The starting design was an antibody Fv modelled against an ArsR family DNA-binding transcriptional regulator from Acetoanaerobium noterae. It lay across a largely helical surface and reached onto the adjoining loop and strands.

Target sequence: MDSNTPTSTVLKPDKYNHLSKVCKALSSPKRLLIIDLICDGPKPVEKIANRSGMTIANTSQHLQTLLEAKFVKFEKKGLYSIYRLSNPAVENILHNIQDL

Starting design: VH: QVQLQQSDAELVKPGASVKISCKASGYGSITLYIHWAKQKPEQGLEWIGYIVLGDGETKYNEKFKGKATLTADKSSSTAYMQLNSLTSEDSAVYFCKRGESPHWGQGTTLTVSS VL: DIQMTQSPASLSVSVGETVTITCRASENVGIDLAWYQQKQGKSPQLLVYATQVLQDGVPSRFSGSGSGTQYSLKINSLQSEDFGSYYCQHDKNLPWTFGGGTRLEIK

Numbering is sequential along each chain; antibody residues are marked heavy or light, and all others belong to the target. The heavy chain gathered around the target's acidic Asp36 and Asp40, with heavy Ile30 resting against Leu94, His95 and Gln98. The light chain covered Pro42, Pro44, Tyr80 and Ile82, and paired aspartates with Lys47 and Arg84. All structures and binding outcomes here are predictions from modelled interfaces, not measurements. Each round edited the best design so far, called the template.

Round 1 changed heavy isoleucine 30 to leucine, and computationally the variant bound comparably to the template. Leucine kept the backbone hydrogen bond to target Asp36 and the packing against Leu94, His95 and Gln98, while also leaning on Asp36. Either aliphatic shape apparently suited the site, and isoleucine stayed.

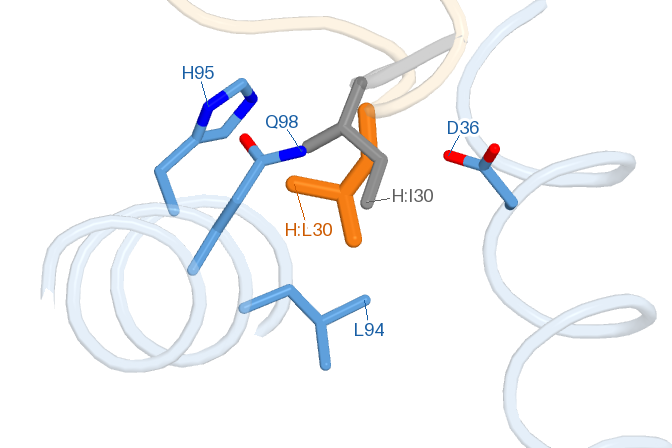
Heavy isoleucine 30 (old side chain, gray) to leucine (new, orange), with target Asp36, Leu94, His95 and Gln98 (blue). Dashes in these pictures mark polar contacts in a single prediction; the discussion ignores those that don't recur across predictions.

In round 2, with heavy glycine 28 to aspartate and light aspartate 56 to asparagine, predicted recognition of the target was poorer. Heavy Asp28 lost glycine's backbone hydrogen bonds to Glu91 and His95 and brought a like charge near Glu91. Light Asn56 traded a salt bridge with Arg84 for a hydrogen bond to Lys77. Either electrostatic change could have been responsible, and both edits were dropped.

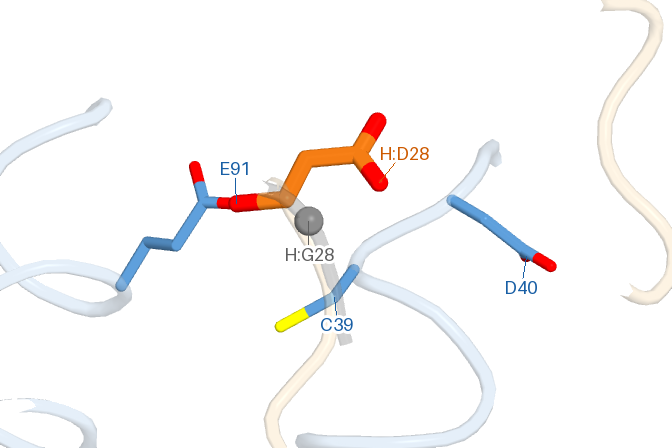
Heavy glycine 28 to aspartate, with target Cys39, Asp40 and Glu91.

After light isoleucine 31 to leucine in round 3, modelled binding remained comparable. Leucine still lay against target Pro44 and Tyr80 and additionally reached Glu46. A hydrocarbon touching an acidic residue probably added little, and the template stood.

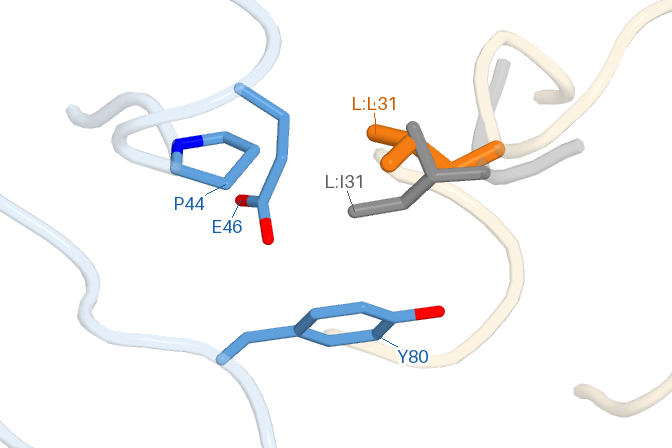
Light isoleucine 31 to leucine, with target Pro44, Glu46 and Tyr80.

The edit in round 4, heavy tyrosine 27 to valine, left predicted affinity about the same. Tyrosine had rested on target His95, whereas the smaller valine met Glu91. The aromatic ring thus seemed dispensable, although valine offered no advantage and was not kept.

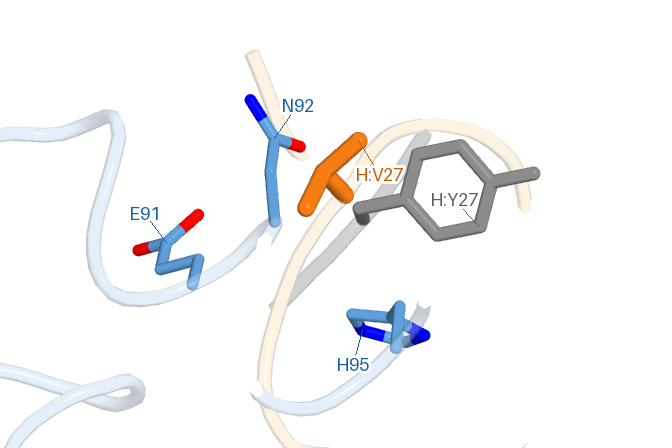
Heavy tyrosine 27 to valine, with target Glu91, Asn92 and His95.

The round 5 variant, carrying heavy proline 102 to lysine, was computed to bind much like the template. Both residues only grazed target Asp40. The added positive charge formed no salt bridge despite the nearby acid, and proline remained.

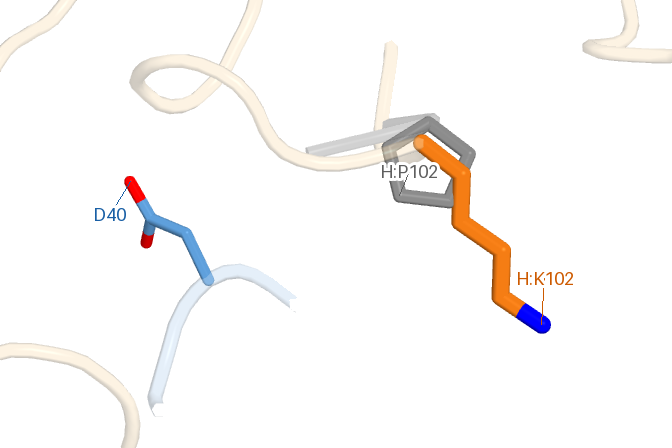
Heavy proline 102 to lysine, with target Asp40.

With heavy isoleucine 30 to aspartate in round 6, modelled recognition was poorer. The packing against Leu94 and His95 and the backbone hydrogen bond to Asp36 disappeared, leaving a faint contact with Gln98, and neighbouring heavy residues lost contacts too. Since leucine had been tolerated, the site probably needed nonpolar bulk, which a short, strongly hydrated carboxylate could not supply. The edit was discarded.

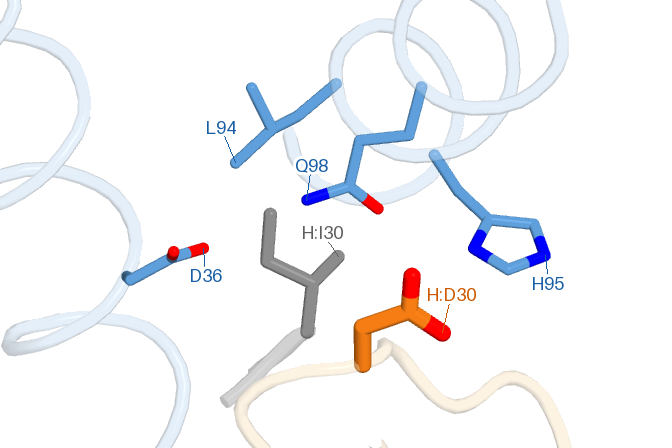
Heavy isoleucine 30 to aspartate, with target Asp36, Leu94, His95 and Gln98.

Round 7 combined heavy tyrosine 27 to phenylalanine with heavy glycine 99 to valine, and predicted binding remained comparable. Phenylalanine extended the contact with His95 to Glu91 and Asn92, while valine merely brushed Arg51. Across the interface, light Ile31 came away from Pro44 and Tyr80. Gains and losses may have cancelled, and neither edit was retained.

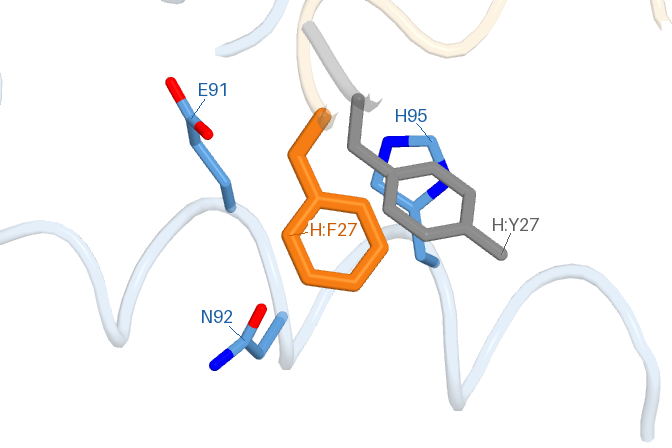
Heavy tyrosine 27 to phenylalanine, with target Glu91, Asn92 and His95.

In round 8, heavy serine 29 to arginine kept expected affinity essentially unchanged. Serine had touched target Asp36 and hydrogen bonded to Asp40; arginine formed salt bridges with both and lay against Cys39. The cost of desolvating and ordering a long charged side chain may have offset these richer contacts. Serine stayed.

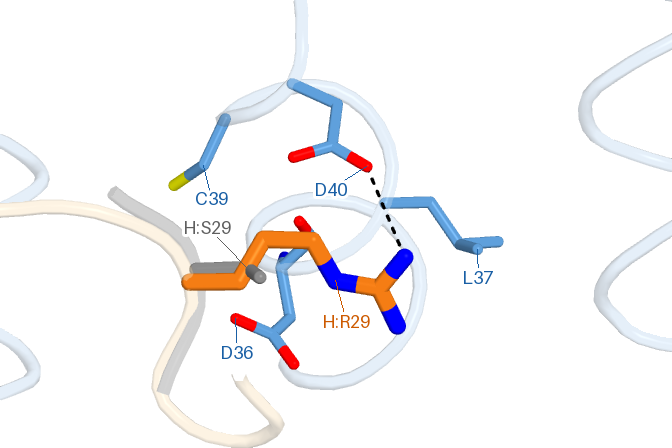
Heavy serine 29 to arginine, with target Asp36, Leu37, Cys39 and Asp40.

Round 9 paired heavy tyrosine 27 to leucine with heavy serine 101 to glycine, and computationally this variant bound more favorably than the template. Leucine lay along Glu91, Asn92 and His95, where tyrosine had engaged His95. Glycine largely gave up serine's contact with Asp40, and heavy Glu100 lost its backbone hydrogen bond there. Leucine may have fitted the helix better, but phenylalanine had reached the same residues without a net gain, and glycine might instead have relaxed its loop. Neither edit could be credited alone; both entered the template.

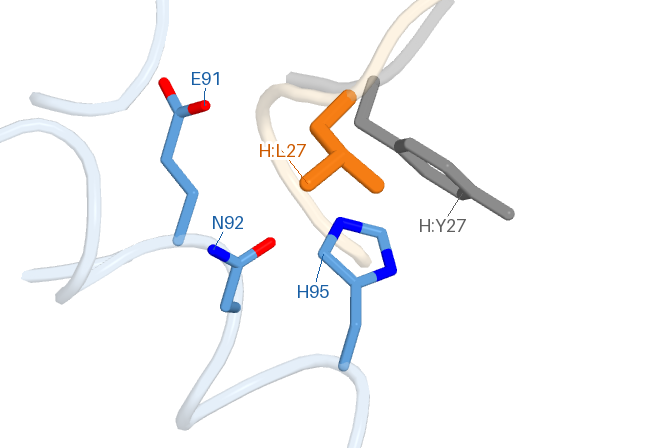
Heavy tyrosine 27 to leucine, with target Glu91, Asn92 and His95.

In the round 10 variant, heavy glycine 101 to lysine, predicted recognition was better. Lysine settled against Asp40 and hydrogen bonded to the backbone of Cys39. Heavy Glu100 regained its backbone bond to Asp40, light Asp91 gained a salt bridge with Arg51, and the heavy Ser29 side chain switched its hydrogen bond from Asp40 to Asp36. A long, positive donor plausibly suited this acidic stretch, and the variant became the template.

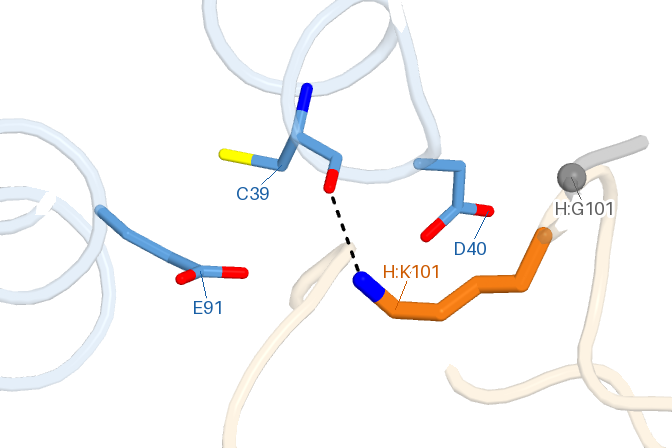
Heavy glycine 101 to lysine, with target Cys39, Asp40 and Glu91.

Following light aspartate 32 to glutamate in round 11, computed binding remained comparable. The longer acid kept the salt bridge to Lys47, added another to Arg51 and hydrogen bonded to Asn50. Its greater flexibility may have absorbed the benefit, and aspartate was retained.

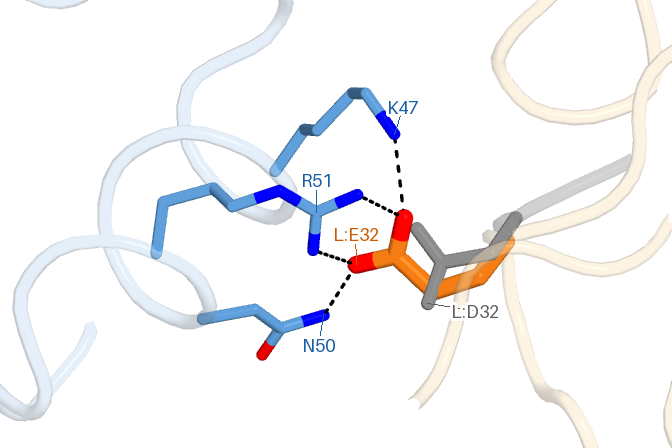
Light aspartate 32 to glutamate, with target Lys47, Asn50 and Arg51.

In round 12, heavy threonine 31 to isoleucine together with light alanine 50 to arginine lowered predicted affinity sharply. The antibody could no longer be placed reliably, so no new contacts could be read. In the template, the threonine had only skimmed Asp36, while the alanine sat against Pro44. Arginine may have been too large there, or repelled by nearby target lysines, but its effect was not isolated. Both edits were rejected.

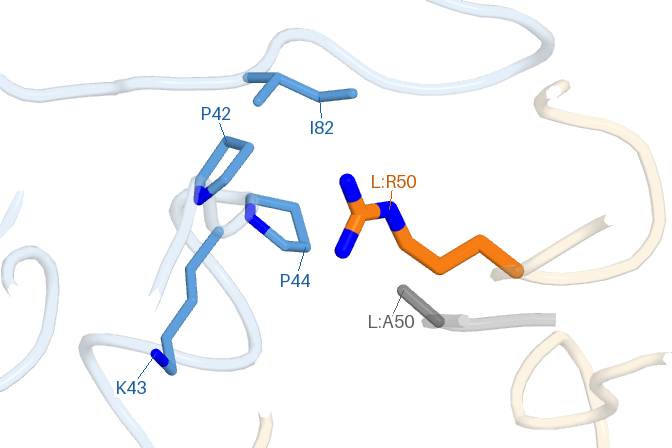
Light alanine 50 to arginine, with target Pro42, Lys43, Pro44 and Ile82.

Round 13 changed heavy proline 102 to aspartate, and in the model this variant bound less favorably than the template. Proline's marginal contact with Asp40 gave way to no stable contact, and heavy Ser29 lost its hydrogen bonds to Asp36 and Asp40. Because lysine had been tolerated on an earlier template, negative charge near the target's acids seemed a likelier cause than loss of the proline ring. Proline stayed.

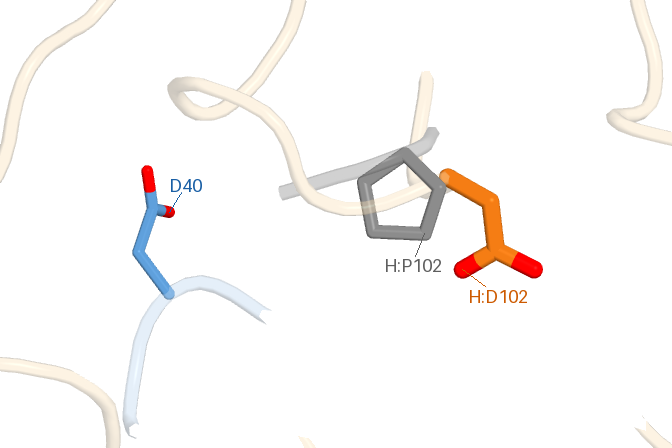
Heavy proline 102 to aspartate, with target Asp40.

With light valine 53 to isoleucine in round 14, modelled recognition was better. Valine had touched Lys77 and Ile82; isoleucine kept Ile82 and exchanged Lys77 for Pro44 and Tyr80. No contacts changed elsewhere, suggesting that the extra methylene group filled this nonpolar patch more completely. The edit joined the template.

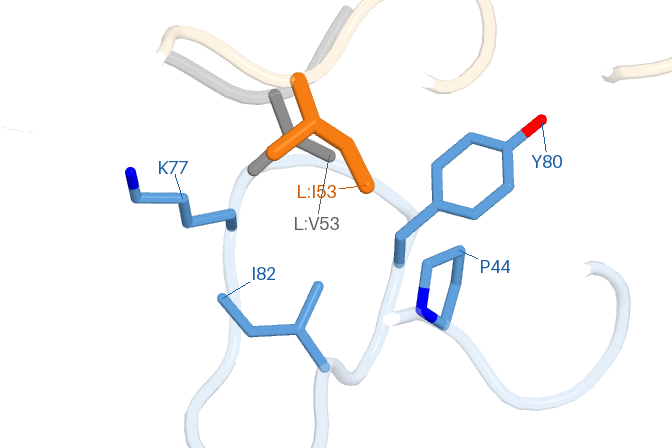
Light valine 53 to isoleucine, with target Pro44, Lys77, Tyr80 and Ile82.

After heavy glycine 28 to threonine and light isoleucine 31 to phenylalanine in round 15, predicted binding deteriorated greatly. No dependable arrangement of the complex emerged to explain the loss. A branched side chain might have disrupted glycine's close backbone approach to Glu91 and His95, or the ring might have crowded the site where isoleucine met Glu46. The two could not be separated, and neither was kept.

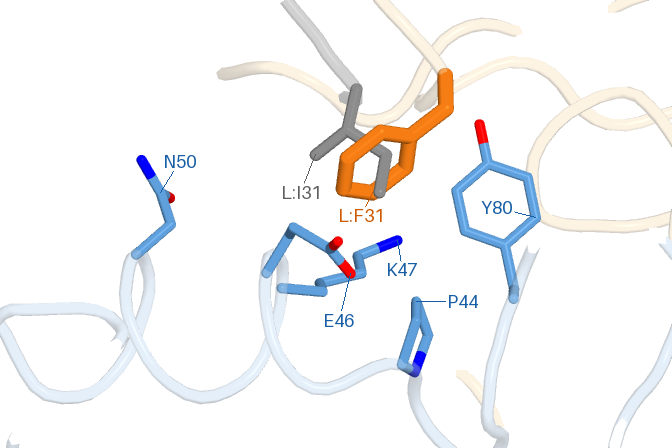
Light isoleucine 31 to phenylalanine, with target Pro44, Glu46, Lys47, Asn50 and Tyr80.

The round 16 edit, heavy serine 29 to threonine, lowered expected affinity. Serine had hydrogen bonded to Asp36 through its side chain and to Asp40 through its backbone. Threonine pressed against Asp36, Cys39 and Asp40 but made neither bond. Its added methyl group probably disturbed the bonding geometry, and the template was unchanged.

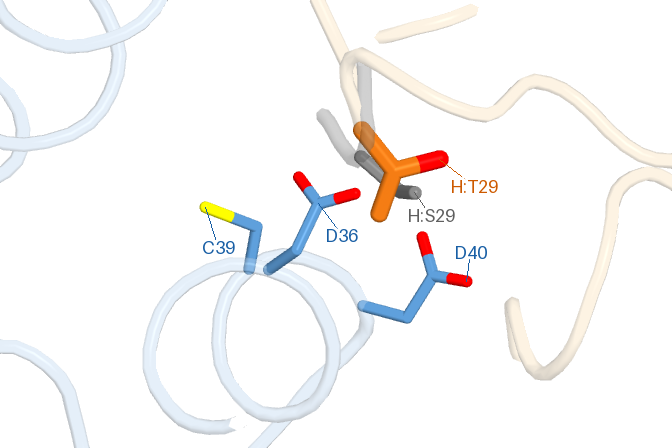
Heavy serine 29 to threonine, with target Asp36, Cys39 and Asp40.

In round 17, the binder carrying heavy serine 29 to glycine was computed to bind less favorably than the template. Glycine lost the same hydrogen bonds and made only glancing contact with Asp36, Cys39 and His95, while heavy Gly28 lost its bond to Glu91. Taken with threonine and the earlier, tolerated arginine, this suggested that the position needed polar bonds to the target's aspartates. Serine was kept.

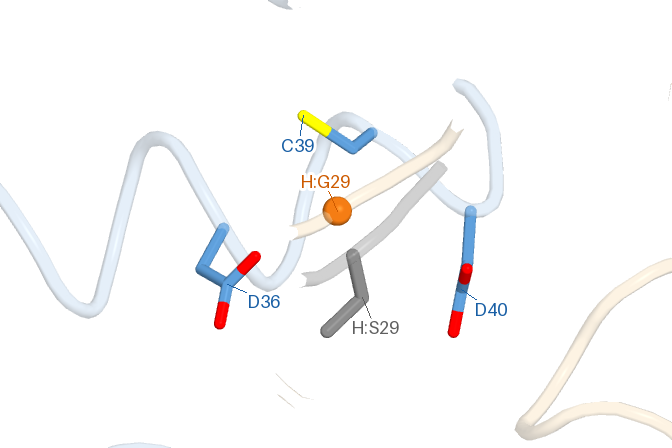
Heavy serine 29 to glycine, with target Asp36, Cys39 and Asp40.

The best design overall was the template from round 14, which differed from the start by heavy Leu27, heavy Lys101 and light Ile53. It was predicted to bind far better than the starting design, and its interface was modelled with confidence.

Final design: VH: QVQLQQSDAELVKPGASVKISCKASGLGSITLYIHWAKQKPEQGLEWIGYIVLGDGETKYNEKFKGKATLTADKSSSTAYMQLNSLTSEDSAVYFCKRGEKPHWGQGTTLTVSS VL: DIQMTQSPASLSVSVGETVTITCRASENVGIDLAWYQQKQGKSPQLLVYATQILQDGVPSRFSGSGSGTQYSLKINSLQSEDFGSYYCQHDKNLPWTFGGGTRLEIK

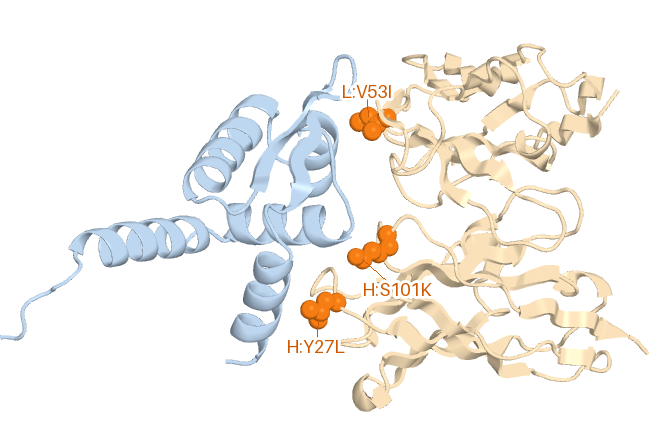
The whole final complex, with the target pale blue, the binder pale orange and side chains that differ from the start as orange spheres.

Against this target, the predictions favored well-fitted aliphatic side chains at two sites. On the helix from Glu91 to Gln98, these were isoleucine or leucine at heavy 30 and, less certainly, leucine at heavy 27, with glycine at heavy 28 supplying backbone hydrogen bonds. On the patch of Pro44, Tyr80 and Ile82, they were isoleucine at light 53 and a small alanine at light 50. Around Asp36, Cys39 and Asp40, the preference was for well-placed hydrogen bond donors, serine at heavy 29 and lysine at heavy 101. Acids at heavy 100 and light 32, 56 and 91 answered the target's lysines and arginines.

The predictions disfavored aspartate at heavy 30 or 102 and replacements at heavy 29 that gave up its polar bonds. Side chains at heavy 28, loss of the acid at light 56, and added bulk at heavy 31, light 31 or light 50 were also suspect, though the evidence came only from paired edits. Extra salt bridges alone did not ensure a predicted gain.